A glutamate at the end of a helix, with a glycine on either side, marked the centre of this site on the target, a YCII-related domain-containing protein. The binder was an antibody Fv. All structures and binding effects described here were predicted by computer, and none was measured in a laboratory.

Target sequence: MAWFIKTETFRWPHSQLLPHLRAHHRWVERLRGEGVVISSGYLVDDESRPGGGGLLLLQAEDHAAAEALVRQDPMVLSGGVDWRLQGWKPAVGDLGVH

Starting design: VH: EVQLVESGGGLVKPGGSLRLSCAASGFTLSDYVMHWVRQAPGKGLEWVSSIIWIVGNRYYADSVKGRFTISRDNSGNSLFLQMNSLRVEDTAVYYCARTTSYFENDELIIKFGNWGQGTLVTVSS VL: QSVLTQTPSASGTPGQRVTISCSGSRSNIDENYVYWFQQFPGAAPQLLIYRADKRPSGVPARFSGSKSDTSASLAISGLRSEDEAHYYCAARDRSRNTTVFGGGTKVTVL

Folding the sequences together gives this model.
Amino acid sequence: MAWFIKTETFRWPHSQLLPHLRAHHRWVERLRGEGVVISSGYLVDDESRPGGGGLLLLQAEDHAAAEALVRQDPMVLSGGVDWRLQGWKPAVGDLGVH
Amino acid sequence: EVQLVESGGGLVKPGGSLRLSCAASGFTLSDYVMHWVRQAPGKGLEWVSSIIWIVGNRYYADSVKGRFTISRDNSGNSLFLQMNSLRVEDTAVYYCARTTSYFENDELIIKFGNWGQGTLVTVSS
Amino acid sequence: QSVLTQTPSASGTPGQRVTISCSGSRSNIDENYVYWFQQFPGAAPQLLIYRADKRPSGVPARFSGSKSDTSASLAISGLRSEDEAHYYCAARDRSRNTTVFGGGTKVTVL
């Protein structure tokens, strides 16, 4: 298993993305309940204000498997975000992300 | 119609190997959590292994870690269990099973509802 | 050794109520993903109860489940001869990220 980071930047105003963001949170909740190793969070500015995008951290067998899962993300399916998927190799430290 | 059909069971000596198969129909196997669960004669059910969705996370019971490997062939819609270094205590009927999930009134539901018929593995001298 | 502890047997006469218990821990039964399975000789297990107290379509209302803290119960009211079977509890275990099972309860109809 390998680690992957999906980052996204909002193309649309937050109000237009809100139903897709709710669907995204339910999607992540379902995946976690089924045993997928995944966490979702907001990207914030220097004053801790949201609205710029999101970050998804997940485990998958390989990049193709991670991409197949990420393309099911309601935020991605909306067309309202720009996104990219990168592998992440942990080097130092450990974090419990909730 | 959802069907799970196990095969590949048989008689094998201690230290031997065996590969179980589970053919799935009526659904795409990589969209679900799939399991192997076993039952020794006259005993209860024991979870053996699971594989998670397309992402492919794999989990094993401590009793089989390092000896058993769960896998799947998504193009053939089949689940497998490779069993190496078999022991007498591995003698059991092996079931393939599926869990499903959905939301019902904002409540996450996870059902462990689909089972195959089982395939018997006998490990004996 | 089963992760969940069940009563090994229970019995009753037709029409009576039989209760089966299942004990676990904070990492499994307390988390609400609790199942009961019915198994007849020579057959695969069949789902009887999910999420502690919900019945799939086709399961008679005389089967009911409940839980409190780290224990779960299955009750069979109006016991019938066709209810003679093994009953297994199971639960999703958060610490193991997997499903764990009880050792089973043989229900005998006298």

Binder residues are labelled HC (heavy chain) or LC (light chain), and all others belong to the target. Numbering is sequential along each chain and follows no antibody scheme.

At the start, CDR-H2 covered the target's loop beyond that glutamate, E34, and reached the strand at Q59 and A60 and the helix bearing A68 and L69. CDR-H3 lay along the helix from R26 to E34. Each round made one or more swaps in the parent, the best design up to that point, and was judged against it.

Round 1 paired HC I52V with HC N57K in CDR-H2, and computed binding went up. The valine, one carbon smaller than isoleucine, still rested against G35 and V36, while the lysine kept the asparagine's contact with M1 and its hydrogen bond to Q59. Nearby, HC W53 gained a hydrogen bond to E34. The loop may have settled more favorably, though neither swap could be credited alone. Both were carried forward.

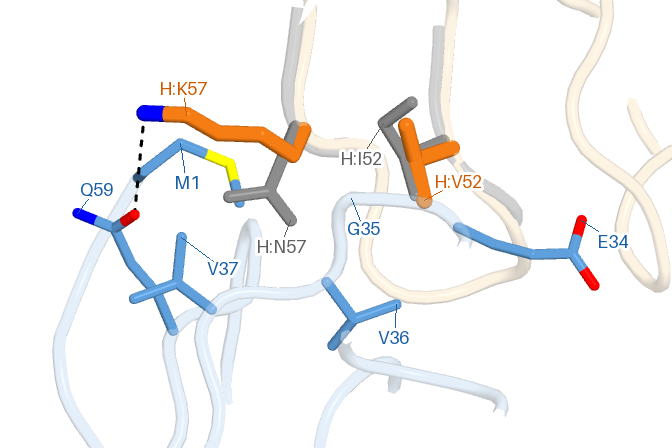
HC N57K and HC I52V among target M1, E34, G35, V36, V37 and Q59, with old side chains gray, new ones orange and target residues blue. In every panel, a dashed line is a polar contact in that particular model; only those that persist from model to model count as bonds in the text.

Round 2 made the single CDR-H2 swap HC W53K, and the result was expected to be a stronger binder. The tryptophan had spread across R30, L31, E34, V36 and L69. The lysine gave up most of that surface but stayed against E34, replacing a hydrogen bond with a salt bridge. Pairing with the glutamate apparently outweighed the lost packing, the nearby positive charge of R30 and some lost contact between HC S101 and R30. This design became the parent.

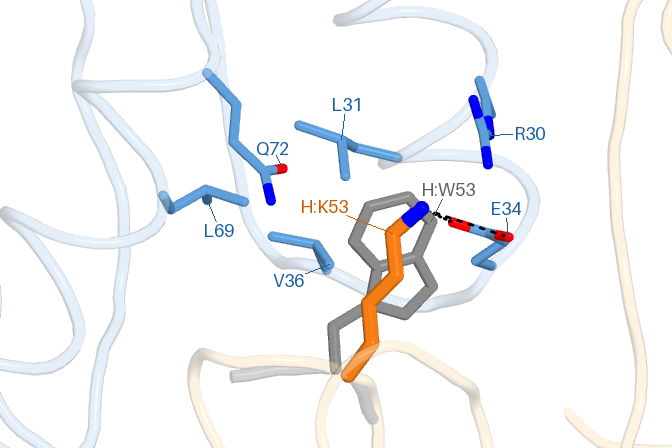
HC W53K with target R30, L31, E34, V36, L69 and Q72.

Round 3 tried HC R58M, also in CDR-H2, and computed binding held about level. The arginine had formed a salt bridge with E61, whereas the methionine found no lasting partner. Elsewhere, LC R92 gained a hydrogen bond to the backbone of G33. Either that compensated or the bridge was worth little, as is common for ion pairs exposed to water. The parent was kept.

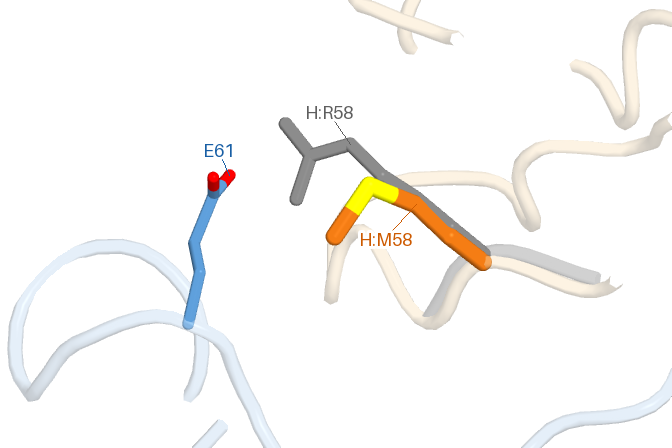
HC R58M beside target E61.

Round 4 combined HC R58Y with HC S101F in CDR-H3, and computed binding went down sharply. In the parent, the arginine paired with E61 and the serine made hydrogen bonds to R30 and E34. The variant could not be placed reliably on the target, so its contacts were unknown. Phenylalanine is bulky and has no hydroxyl, a plausible problem beside those polar residues, but the tyrosine may have contributed too. Both swaps were dropped.

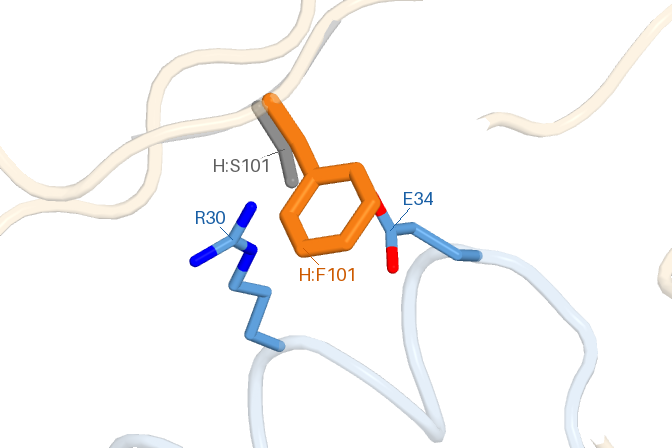
HC S101F laid onto the parent's pose, near target R30 and E34.

Round 5 put HC S101D and HC L108F into CDR-H3, giving what was expected to be a much weaker binder. Both original residues had touched R30, and the serine had also bonded to E34, but no dependable complex emerged for the variant. An aspartate could have repelled E34, or the rigid aromatic ring could have fitted poorly where leucine had lain. The parent stayed.

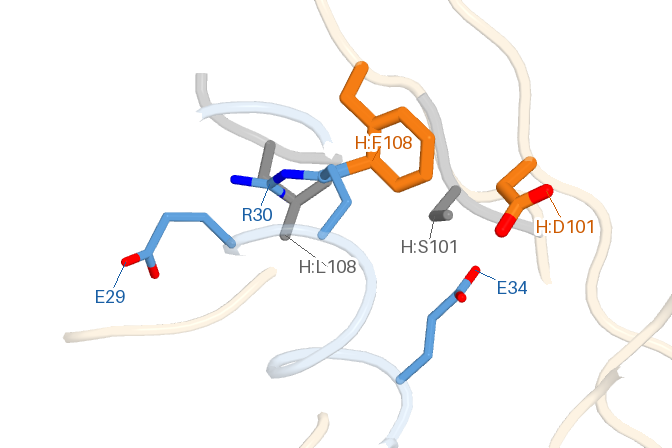
HC S101D and HC L108F with target E29, R30 and E34.

Round 6 changed three CDR-H3 positions through HC S101W, HC L108D and HC I110Y, and computed binding went down. The tryptophan lay against R30, G33 and E34 without the serine's hydrogen bonds. The aspartate turned leucine's packing on R30 into a salt bridge, and the tyrosine only grazed E34, where isoleucine had sat on G33. HC F103 also lost contact with E29. The new bridge and small gains elsewhere seemingly could not repay these losses, and the swaps were discarded.

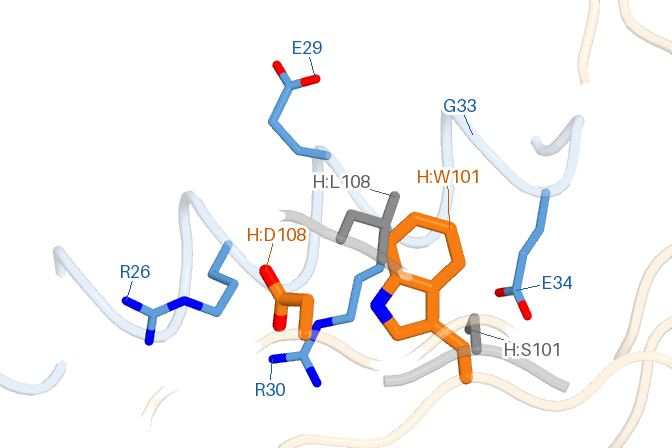
HC S101W and HC L108D along target R26, E29, R30, G33 and E34.

Round 7 brought together HC K53R and HC Y59N in CDR-H2 and HC F103E in CDR-H3, and the variant was expected to be a weaker binder. The arginine preserved the bridge to E34 and added a hydrogen bond to Q72. The shorter asparagine lost the tyrosine's packing and backbone hydrogen bond at G35. The glutamate paired with R26 but gave up the phenylalanine's contact with E29. Removing the two aromatic side chains was the likelier cost, although the effects could not be separated. None was retained.

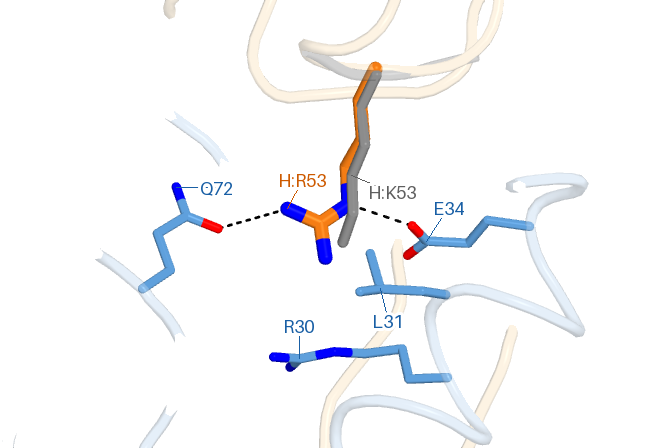
HC K53R with target R30, L31, E34 and Q72.

Round 8 tested HC V52F alone, and computed binding went down steeply. Valine had fitted against G35 and V36, but the ring lay against E34 and G35 instead. Although HC K53 gained contact with L31, HC V33 came off E34, HC Y59 lost its bond to G35, and the framework residue HC R72 lost its salt bridge to E61. Such scattered losses suggested that a space suited to valine or isoleucine could not take a ring without shifting the neighbors. Valine remained.

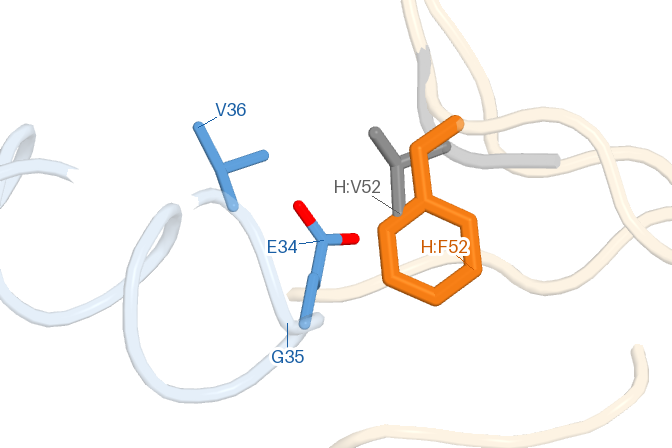
HC V52F against target E34, G35 and V36.

With HC K57G and HC F103S, the design in round 9 was expected to be a far weaker binder. The lysine had leaned on M1, and the phenylalanine on R26 and E29. No trustworthy arrangement was found for the variant. Trimming both side chains presumably removed support from two parts of the site at once, and glycine may also have loosened CDR-H2. The parent was unchanged.

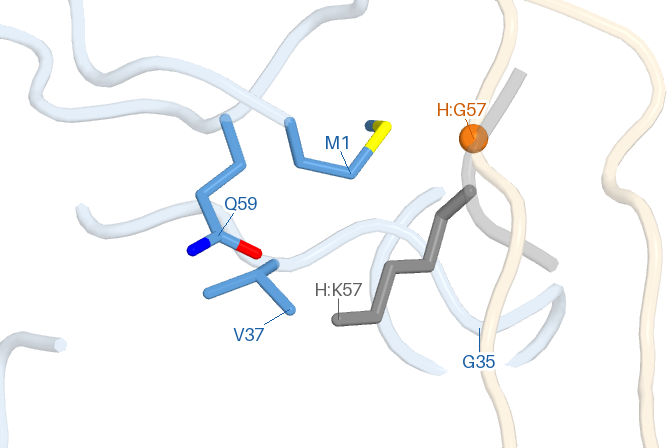
HC K57G with target M1, G35, V37 and Q59.

Round 10 introduced HC I54N and HC Y59F in CDR-H2, and computed binding went down. Isoleucine had packed against the nonpolar A68 and L69, whereas the polar asparagine only brushed them and A65. Phenylalanine, lacking the tyrosine hydroxyl, lost the bond to the G35 backbone and most of the contact there. HC S101 also traded its hydrogen bonds to R30 for simple packing. Either swap could have explained the decline, and neither was kept.

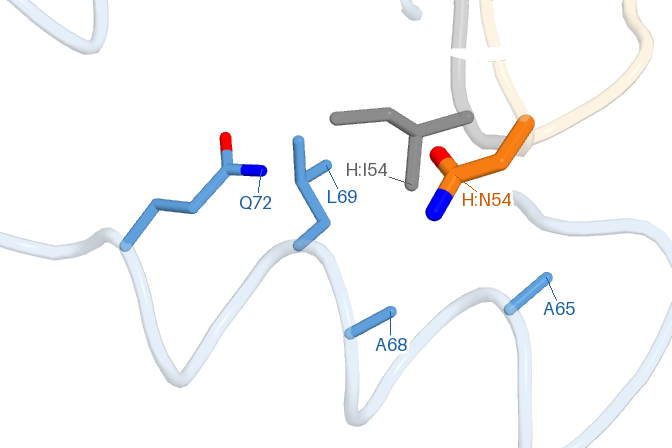
HC I54N facing target A65, A68, L69 and Q72.

Round 11 made the CDR-H3 swaps HC D106E and HC L108I, and computed binding was essentially unchanged. The glutamate, like the aspartate in the parent, only skimmed R26. The isoleucine stayed on R30 and picked up E29, while HC F103 let go of E29. With the chemistry conserved, contact seemed merely to have been redistributed, and the parent stood.

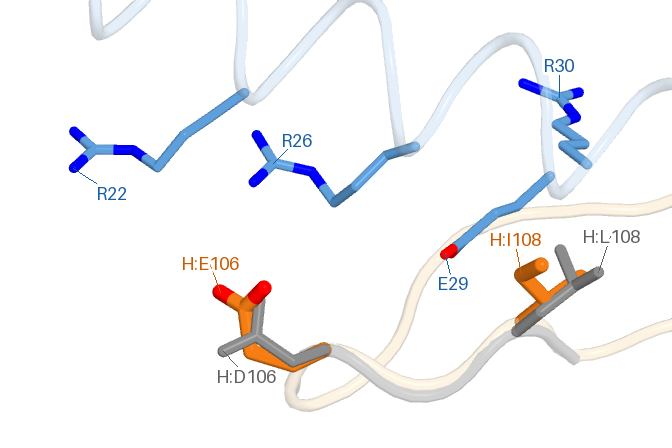
HC L108I and HC D106E with target R22, R26, E29 and R30.

Round 12 joined HC I54V and HC I110L to LC V34L in CDR-L1, and computed binding went up. The new valine still met A68 and L69, and HC L110 still covered G33. LC position 34 had no stable target contact before or after. The gains appeared at other residues: HC K53 reached L31, HC K57 reached V37, and LC Y33 formed a hydrogen bond to the backbone of G33. Subtle repacking may have seated the loops better, but no single swap could be assigned the effect. All three entered the new parent.

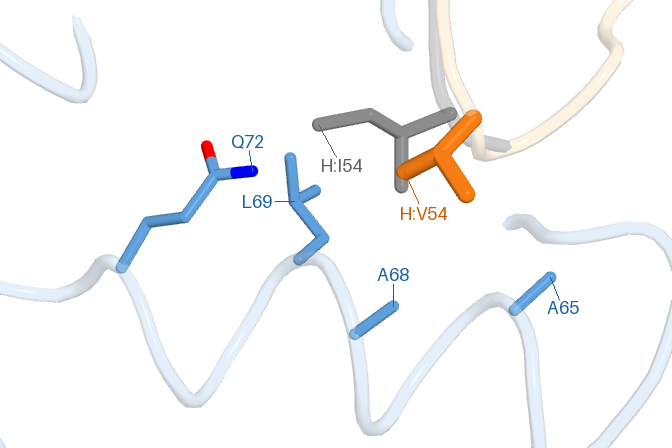
HC I54V facing target A65, A68, L69 and Q72.

Round 13 tried LC R92K in CDR-L3, and computed binding stayed about the same. The arginine had no persistent target contact in this parent, while the lysine made a hydrogen bond to the G33 backbone. That bond apparently added little, perhaps because it only replaced one to water. The swap was not adopted.

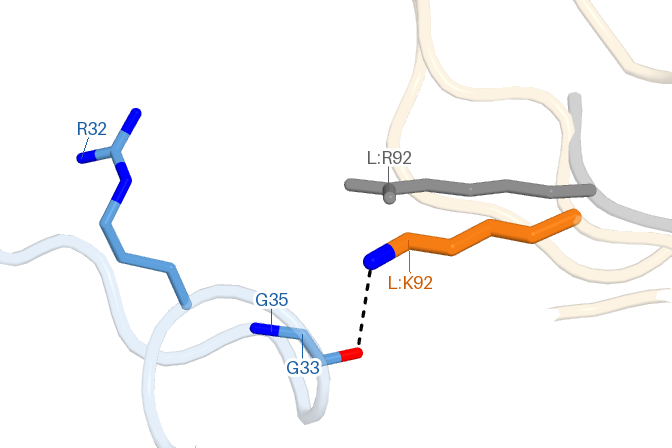
LC R92K near target R32, G33 and G35.

Round 14 made HC S101Y on its own, and the design was expected to be a much weaker binder. The tyrosine touched R30, G33 and E34, but it bonded to the G33 backbone where serine had bonded to E34. LC Y33 lost both its packing and its hydrogen bond at G33, although LC R92 gained a bond there. The ring probably crowded a spot suited to a small polar side chain, a reading consistent with the earlier phenylalanine and tryptophan variants. Serine stayed.

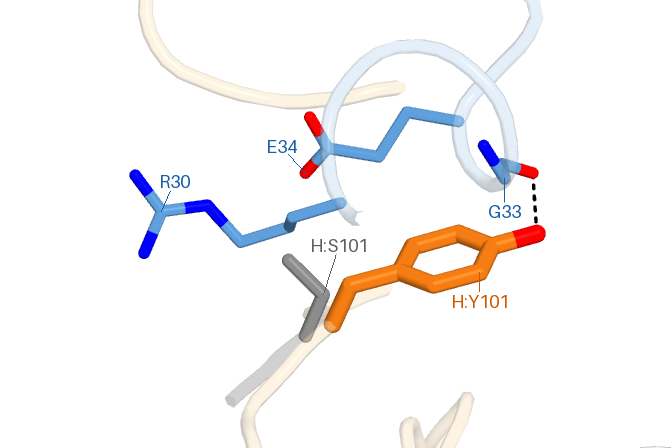
HC S101Y with target R30, G33 and E34.

Round 15 paired HC V33E in CDR-H1 with HC V55I in CDR-H2, and computed binding went down a long way. HC V33 had rested on E34, while HC V55 had nestled among V36, A60 and L69, its backbone bonded to that of E61. The variant had no reliable placement, so contacts could not explain the result. Repulsion between the new glutamate and E34 was plausible, as was crowding by the larger isoleucine. Both were set aside.

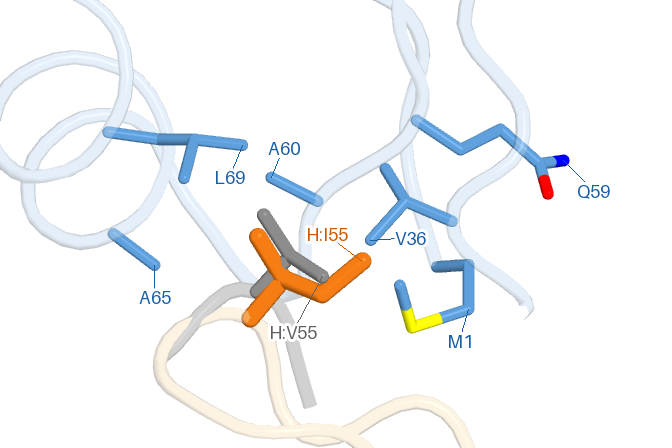
HC V55I among target M1, V36, Q59, A60, A65 and L69.

The best design overall came from round 12 and was expected to be a much stronger binder than the start. It carried HC I52V, HC W53K, HC I54V, HC N57K, HC I110L and LC V34L, and its interface was predicted with confidence.

Final design: VH: EVQLVESGGGLVKPGGSLRLSCAASGFTLSDYVMHWVRQAPGKGLEWVSSIVKVVGKRYYADSVKGRFTISRDNSGNSLFLQMNSLRVEDTAVYYCARTTSYFENDELILKFGNWGQGTLVTVSS VL: QSVLTQTPSASGTPGQRVTISCSGSRSNIDENYLYWFQQFPGAAPQLLIYRADKRPSGVPARFSGSKSDTSASLAISGLRSEDEAHYYCAARDRSRNTTVFGGGTKVTVL

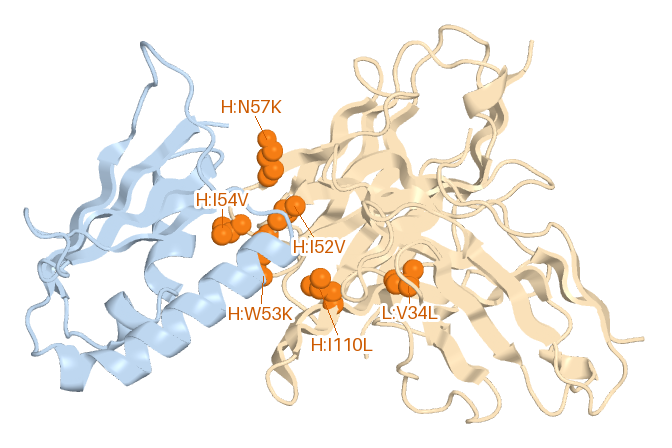
The whole final complex, with the target pale blue, the binder pale orange and side chains that differ from the start as orange spheres.

The predictions favored a binder built around E34, with a lysine at HC 53 to pair with it, a small neutral hydroxyl at HC 101 to bond to it, and a valine at HC 33 alongside. They favored compact aliphatic side chains at HC 52, 54 and 55 for the nonpolar surface of V36, A60, A68 and L69. Tyrosines at HC 59 and LC 33 bonded to the backbone of the flanking glycines, HC K57 reached M1, V37 and Q59, and HC F103, HC L108 and HC L110 covered the helix from R26 to G33, though support for these came only from contacts and combined swaps.

HC 58, HC 106 and LC 92 tolerated some change. The clearest things to avoid were aromatic rings at HC 52 and HC 101. Less certainly, the predictions also disfavored acids beside E34 and polar replacements for the side chains that packed against the target's helices.